# Design review: a nanobody against an Actinomycetes ester cyclase

Target, an ester cyclase from Actinomycetes: MKQPNGVAQIGEFRRAVPDYDVVHEDFVVGEDRVAVRNTVSGTHQGAFLGFEPTGRRITMRTLDIHQVRDGRIVATWHLEDYGGLLAQLSAPAGAAVPGAWA

Starting nanobody, numbered sequentially along its chain: QVQLVESGGGLVQAGGSLRLSCAASGSIFSNNLMGWYRQAPGKERELVAAIISGGRANYADSVKGRFTISRDNAKNTVYLQMNSLKPEDTAVYYCNFLRLSTFVPPDERDGYWGKGTPVTVSS

Predicted structure:
Amino acid sequence: MKQPNGVAQIGEFRRAVPDYDVVHEDFVVGEDRVAVRNTVSGTHQGAFLGFEPTGRRITMRTLDIHQVRDGRIVATWHLEDYGGLLAQLSAPAGAAVPGAWA
Amino acid sequence: QVQLVESGGGLVQAGGSLRLSCAASGSIFSNNLMGWYRQAPGKERELVAAIISGGRANYADSVKGRFTISRDNAKNTVYLQMNSLKPEDTAVYYCNFLRLSTFVPPDERDGYWGKGTPVTVSS
């Protein structure tokens, strides 16, 4: 399974936020796929998307659609709310920033 | 590696109940999907119920209102309470473990299966 456009960025994220955690908020099961709504959290400890490490706690909303065959993921389409993350990193520390699920 | 051991199957009369258990061991990660599939002779394996680590569950239409999936994260165990059993529920029931996050390295995205526990519902 390959996701060429996202692979380097996922690796960069893991290095920048090595304590990351993923909470599955919800999921929907279709015929051969699972859609998952997630909150990713961690501490911004490395350079990412043009920001030097800020040391701040961050959250990021993500959506995944996984194609599942015989109990295995054979394809994934994913979307990360990097815009919400950039808004968090650009705002003053402690400021309320929209990024929570509705 | 994740190992899954199912138990609790058996022979039961129509209208009866059974409770299946699936104990998971090995490299267990908190952000996972566990579920029950079943396979009747000559048919494809089908999803019965699934539950994410936070407790939210999903059910096949054929079992809604009759089956309840739950999990005990401290014991890494998932349960399937099967009530109002019908002959159509006769199958081998399999436990499945699957990580769902794209932030998991590719070599950690494998699904895992138990060996199955047979359930026979007599009319």
């Amino acid at each position: 399974m390959k996701q060429p456009n996202g692979v380097a960025q996922i690796g960069e994220f893991r290095r920048a936020v090595p304590d990351y955690d993923v909470v599955h908020e919800d999921f929907v099961v279709g015929e051969d796929r699972v859609a998952v709504r997630n909150t990713v959290s961690g501490t911004h400890q490395g350079a990412f998307l043009g920001f030097e490490p800020t040391g701040r706690r961050i959250t990021m909303r993500t959506l995944d659609i996984h194609q599942v065959r015989d109990g295995r993921i054979v394809a994934t389409w994913h979307l990360e709310d990097y815009g919400g993350l950039l808004a968090q990193l650009s705002a003053p520390a402690g400021a309320a920033v929209p990024g929570a699920w509705a | 590696q994740v190992q899954l051991v199912e138990s609790g199957g058996g022979l039961v009369q129509a209208g009866g109940s059974l409770r299946l258990s699936c104990a998971a061991s090995g490299s267990i990660f908190s952000n996972n999907l566990m579920g029950w599939y079943r396979q009747a002779p000559g048919k494809e394996r089908e999803l019965v119920a699934a539950i994410i680590s936070g407790g939210r569950a999903n059910y096949a239409d054929s079992v809604k209102g009759r089956f309840t999936i739950s999990r005990d994260n401290a014991k890494n165990t998932v349960y399937l309470q099967m009530n109002s059993l019908k002959p159509e529920d006769t199958a081998v029931y399999y436990c499945n473990f699957l990580r769902l996050s794209t932030f998991v390295p590719p070599d950690e995205r494998d699904g895992y299966w138990g060996k199955g526990t047979p359930v026979t519902v007599s009319s």

All structures and binding effects described here were predicted by computation, not measured in a laboratory.

## Trial 1: S101→R

Following S101→R in CDR3, the binder was predicted to bind about as tightly as the baseline, the starting design. Like serine, arginine only grazed the target's D64 and H66, forming no salt bridge with the aspartate. Binder P106 gained contact with target A75 and T76, without evident benefit. S101 stayed.

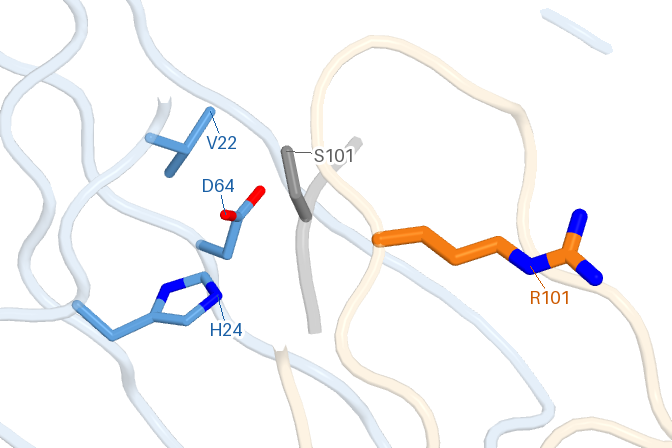
S101→R near target V22, H24 and D64, with the old side chain gray, the new one orange and target residues blue. Throughout, dashed lines are the polar contacts of just the one model drawn; a bond that most other predictions lack is treated as absent in the text.

## Trial 2: A57→L

With A57→L in CDR2, the binder appeared to match the baseline's predicted binding. Alanine had brushed the target's F27, while leucine made no consistent contact. Elsewhere, the binder gained contacts at target D70 and G71, including a salt bridge from its R45, but lost packing at target F27 and V29. These changes may have cancelled out, and A57 was kept.

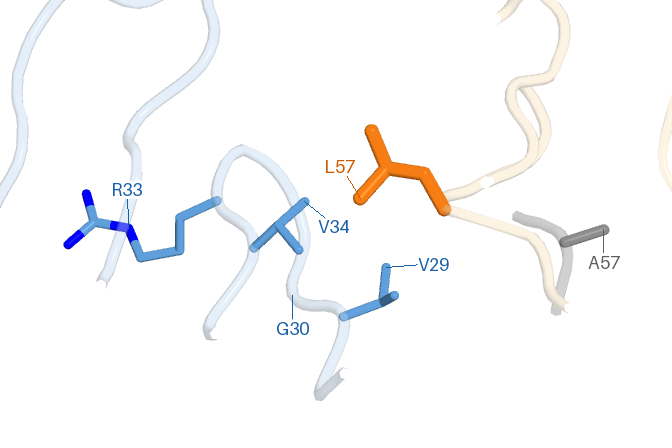
A57→L near target V29, G30, R33 and V34, with the old binder superimposed on the new pose.

## Trial 3: G54→N

When G54→N was modeled in CDR2, the complex was stabilized. Glycine had made no lasting contact, whereas asparagine hydrogen-bonded to the backbone of the target's E25. That residue lies in a strand, where an exposed backbone group can be a good partner for an amide side chain. This variant became the baseline.

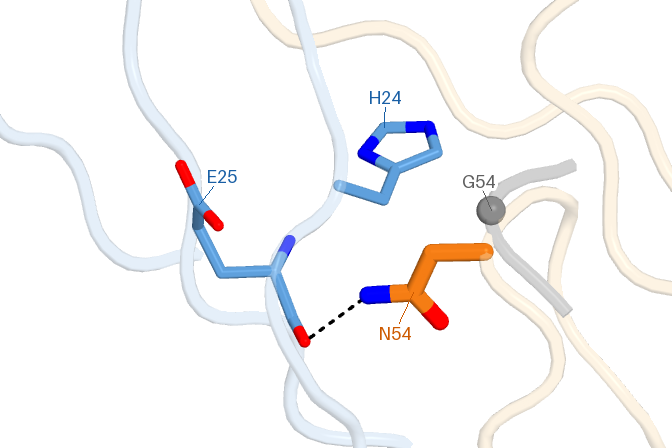
G54→N beside target H24 and E25.

## Trial 4: L33→G

The L33→G variant, altered in CDR1, was predicted to bind worse. Leucine had rested against the target's F27 and V34, and glycine left only a glancing contact with target H24. The pose shifted, adding hydrogen bonds to target D21 and D70 but losing packing at H24, I73 and R14. Leucine probably helped seat the binder on this hydrophobic patch, and it was retained.

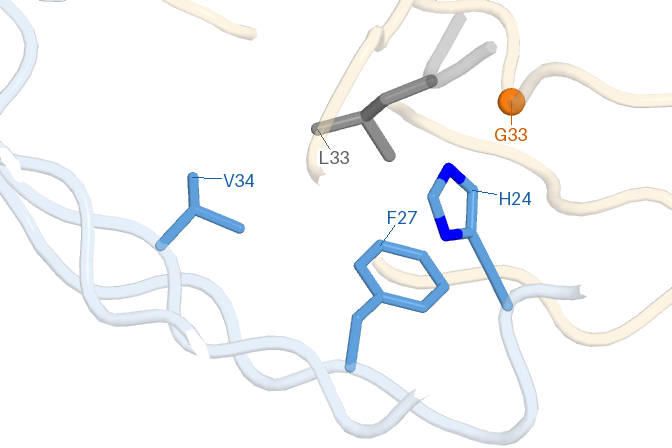
L33→G with target H24, F27 and V34.

## Trial 5: S101→L

Once S101→L was introduced, the binder was expected to bind more loosely. Serine had no stable contact in this baseline, and leucine merely skimmed the target's H66, while binder N58 lost contact with target V29. The added hydrophobic bulk apparently found nothing to bury itself against. The mutation was dropped.

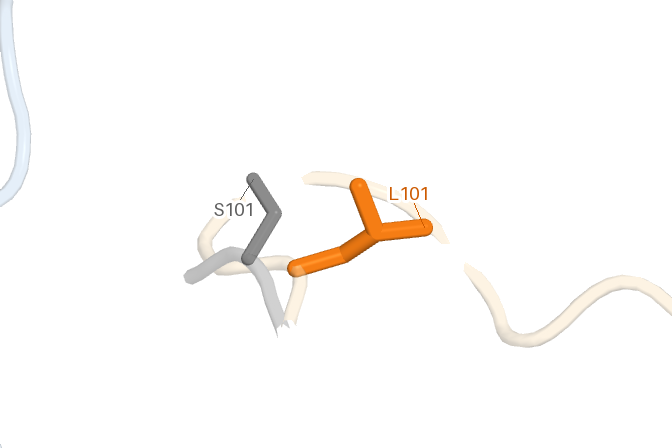
S101→L, with no target residue near enough to be drawn.

## Trial 6: L33→H

Following L33→H, predicted binding was far weaker than the baseline's. The variant could not be placed reliably on the target, so its contacts were unknown. A polar, rigid imidazole plausibly made a poor substitute for leucine against the target's F27 and V34. Together with the glycine result, this suggested a need for a nonpolar side chain here. L33 stayed.

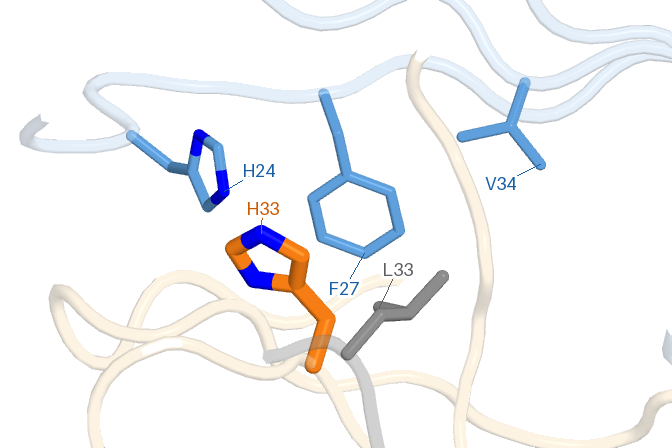
L33→H superimposed on the earlier design's pose, with target H24, F27 and V34.

## Trial 7: R56→F

With R56→F in CDR2, the binder appeared to underperform the baseline, and the model settled on no trustworthy pose. Arginine had lain against the target's D26 and formed a salt bridge with it. Phenylalanine cannot pair with a carboxylate in that way, which likely accounted for the decline. R56 was kept.

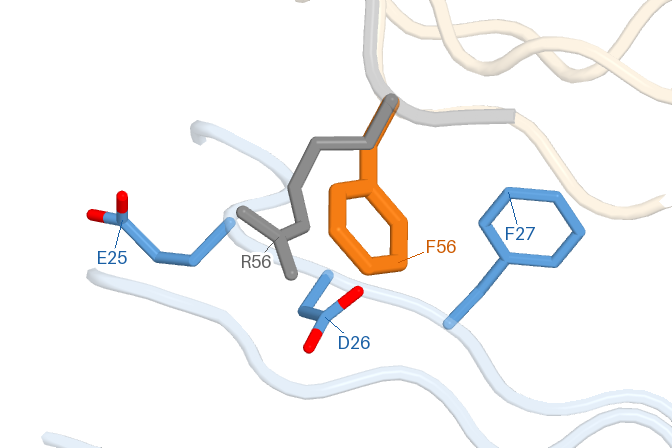
R56→F superimposed on the earlier design's pose, with target E25, D26 and F27.

## Trial 8: N96→F

When N96→F was modeled at the base of CDR3, the complex was strongly destabilized and its arrangement became uncertain. Asparagine had only brushed the target's G71, so lost contacts did not explain the size of the effect. The ring may have crowded that target loop or disturbed the footing of CDR3. The mutation was discarded.

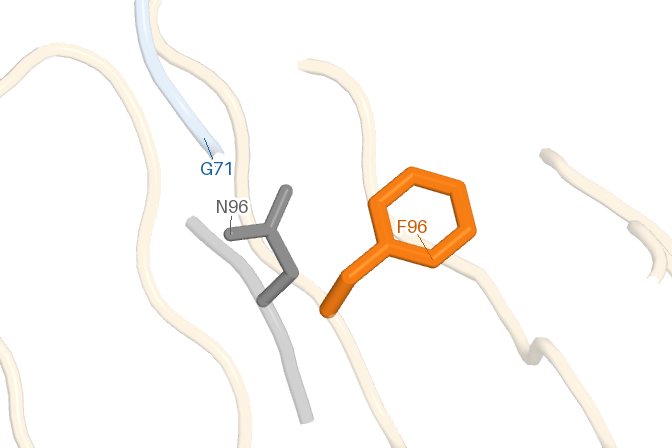
N96→F near target G71.

## Trial 9: N54→S

The N54→S variant was predicted to bind far worse, with no dependable pose. Serine may have been too short to reproduce asparagine's hydrogen bond to the backbone of target E25. That could not be the whole explanation, since the earlier glycine also lacked the bond yet still docked. N54 remained.

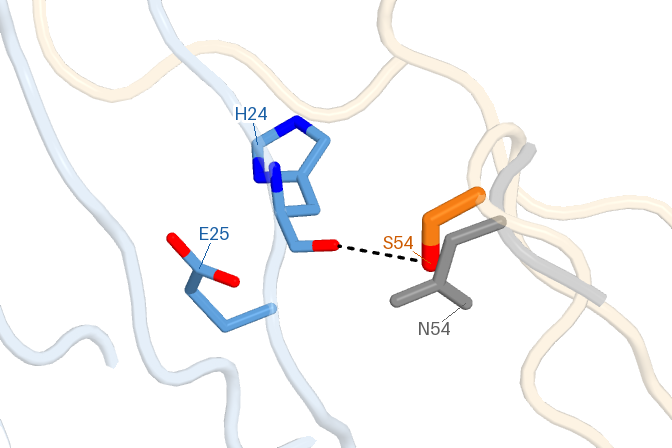
N54→S with target H24 and E25.

## Trial 10: T102→P

Once T102→P was made in CDR3, the modeled binder held the target more loosely. Threonine had contacted the target's T62 and H78 and hydrogen-bonded to its D64. Proline instead lay against target V22, while binder L100 gained contact with target V36. With no hydrogen-bond donor and a constrained backbone, proline probably suited this partly polar site poorly. It was not kept.

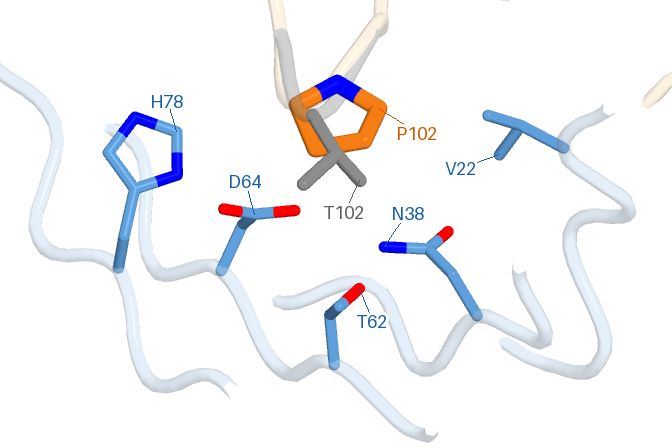
T102→P among target V22, N38, T62, D64 and H78.

## Trial 11: V104→S

Following V104→S in CDR3, the binder was predicted to bind less tightly. Both side chains made only marginal contact with the target's R14. Elsewhere, binder L100 reached target V36, and binder N58 lost target V29. These contacts offered no clear explanation, though valine may have helped shape the loop. V104 stayed.

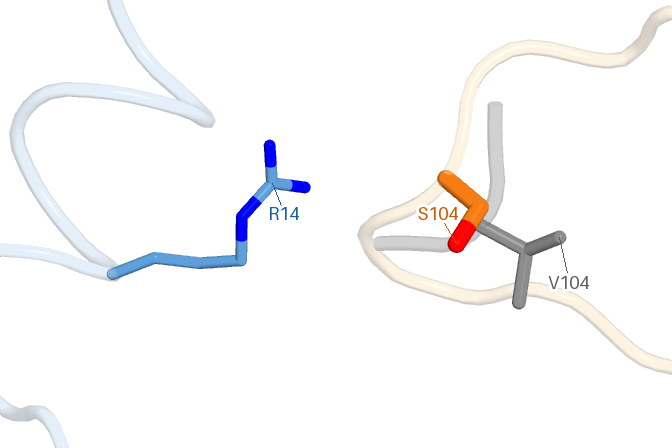
V104→S near target R14.

## Trial 12: N54→Q

With N54→Q in place, the binder appeared to fall short of the baseline's predicted binding. Glutamine lay against the target's H24 and did not form the hydrogen bond to the E25 backbone, and binder I52 lost contact with target D26. The same amide on a longer side chain did not serve, suggesting that exact reach mattered. N54 was retained.

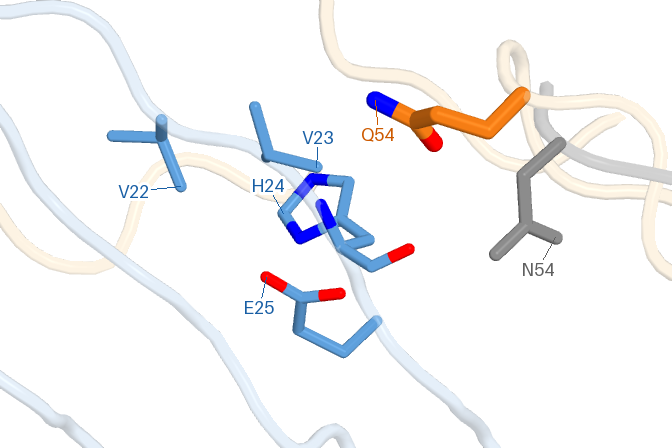
N54→Q beside target V22, V23, H24 and E25.

## Trial 13: T102→Y

When T102→Y was modeled, the complex was stabilized. Tyrosine gave up threonine's contacts with target T62 and D64 but kept H78. It extended to the target's N-terminal region, lying against helix residues G6 and I10 and hydrogen-bonding to Q3 and the G6 backbone.

Binder N31 and F103 also gained hydrogen bonds to target H24 and Y20, respectively, although some packing at target H24, V34 and R14 was lost. Greater reach combined with a polar tip probably produced the gain. The variant, now carrying N54 and Y102, became the baseline.

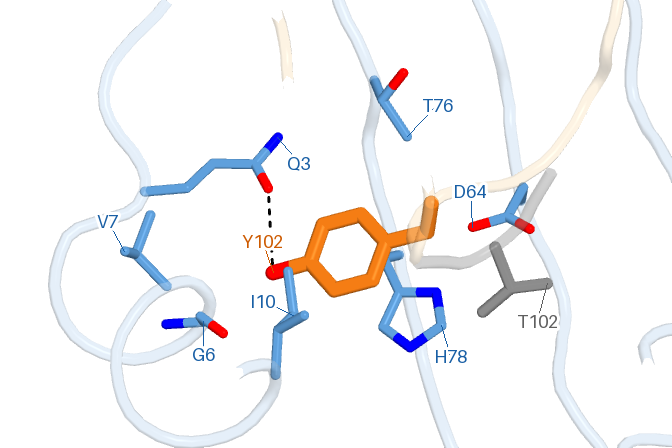
T102→Y among target Q3, G6, V7, I10, D64, T76 and H78.

## Trial 14: N58→M

The N58→M variant, altered in CDR2, had weaker predicted binding. Methionine kept asparagine's contacts with the target's F27 and V29 and added V28. Binder L33 regained target V34, while binder L98 lost target R72. The contacts did not readily explain the decline, but broader hydrophobic contact was evidently no guarantee of improvement. N58 stayed.

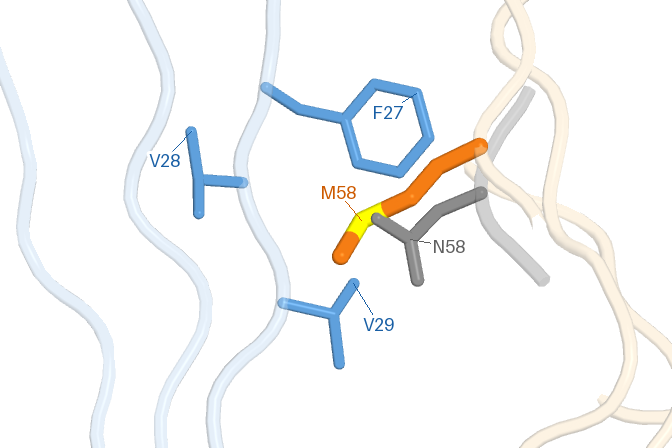
N58→M along target F27, V28 and V29.

## Trial 15: I52→H

Once I52→H was placed in CDR2, the binder was expected to bind more loosely. Isoleucine had spanned the target's H24, D26 and F27, and histidine exchanged that packing for a hydrogen bond to the H24 backbone. Binder N31 also lost its hold on target V22 and H24. New contacts from binder L33 to target H24 and from binder Y102 to target D64 apparently did not compensate. I52 was kept.

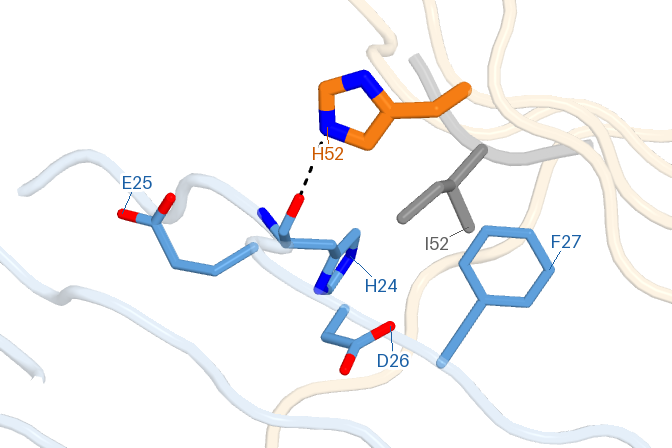
I52→H beside target H24, E25, D26 and F27.

## Trial 16: Y102→F

Following Y102→F, predicted binding weakened. Phenylalanine still touched the target's I10 and H78 and added T76, but the hydrogen bonds to target Q3 and the G6 backbone disappeared. Because the mutation removed only the hydroxyl, it suggested that tyrosine's advantage depended on that group and not on the ring alone. Y102 remained.

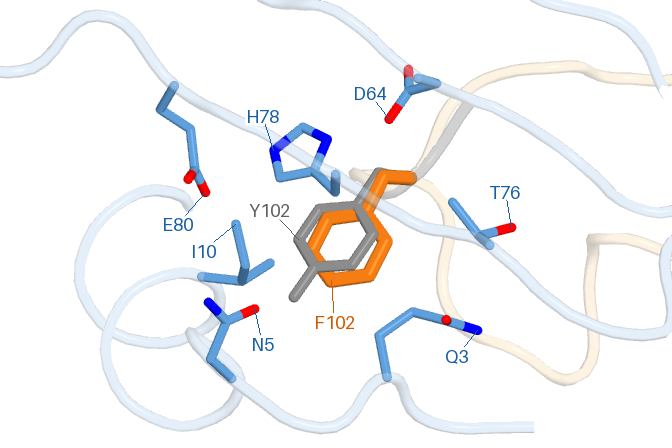
Y102→F among target Q3, N5, I10, D64, T76, H78 and E80.

## Trial 17: S101→F

With S101→F in place, the binder was predicted to outbind the baseline. Serine had only skimmed the target's V22 and H66, whereas phenylalanine nestled among its F13, Y20, V22 and V40. The binder also gained a salt bridge from R45 to target D70, a backbone hydrogen bond from L100 to target N38, and packing from Y37 to target G71. It lost some contacts at target H24, R72 and I10.

The ring probably filled a hydrophobic pocket that arginine and leucine had not engaged. Those were tested before Y102 was present, however, so the neighboring tyrosine may also have mattered. The mutation was kept.

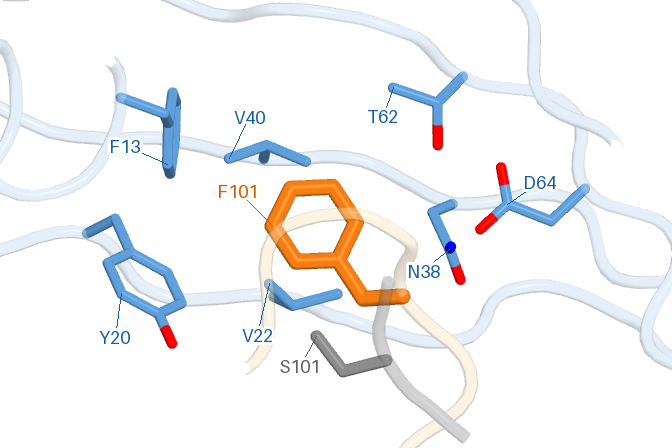
S101→F among target F13, Y20, V22, N38, V40, T62 and D64.

## The final design and what the predictions favor

The best design carried G54→N/S101→F/T102→Y. It had a confidently modeled interface and was predicted to bind far better than the starting nanobody.

Final sequence: QVQLVESGGGLVQAGGSLRLSCAASGSIFSNNLMGWYRQAPGKERELVAAIISNGRANYADSVKGRFTISRDNAKNTVYLQMNSLKPEDTAVYYCNFLRLFYFVPPDERDGYWGKGTPVTVSS

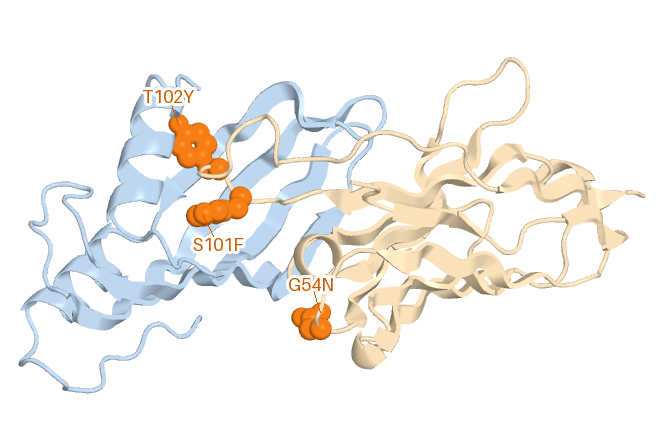
The whole final complex, with the target pale blue, the binder pale orange and side chains that differ from the start as orange spheres.

In CDR3, the predictions favored an aromatic ring at binder position 101, against target F13, Y20, V22 and V40, and a hydroxyl-bearing ring at 102. The partners of Y102 varied: in the final model it hydrogen-bonded to target Q9, lay against T76 and H78, and bonded through its backbone to D64. The binder's L100 and F103 supplied flanking packing, and its R45, E108 and D110 formed salt bridges with target D70, R14 and R72, respectively, although none of these binder positions was varied.

Along the target's H24 to F27 strand, the predictions favored aliphatic side chains at binder positions 33 and 52, asparagine at 54 for the E25 backbone, and a positive charge at 56 for D26. They argued against histidine at 33 or 52, glycine at 33, serine or glutamine at 54, and phenylalanine at 56 or 96. Methionine at 58, leucine at 101, proline or phenylalanine at 102, and serine at 104 were also disfavored. Added bulk improved predicted binding only where the side chain reached a complementary part of the target.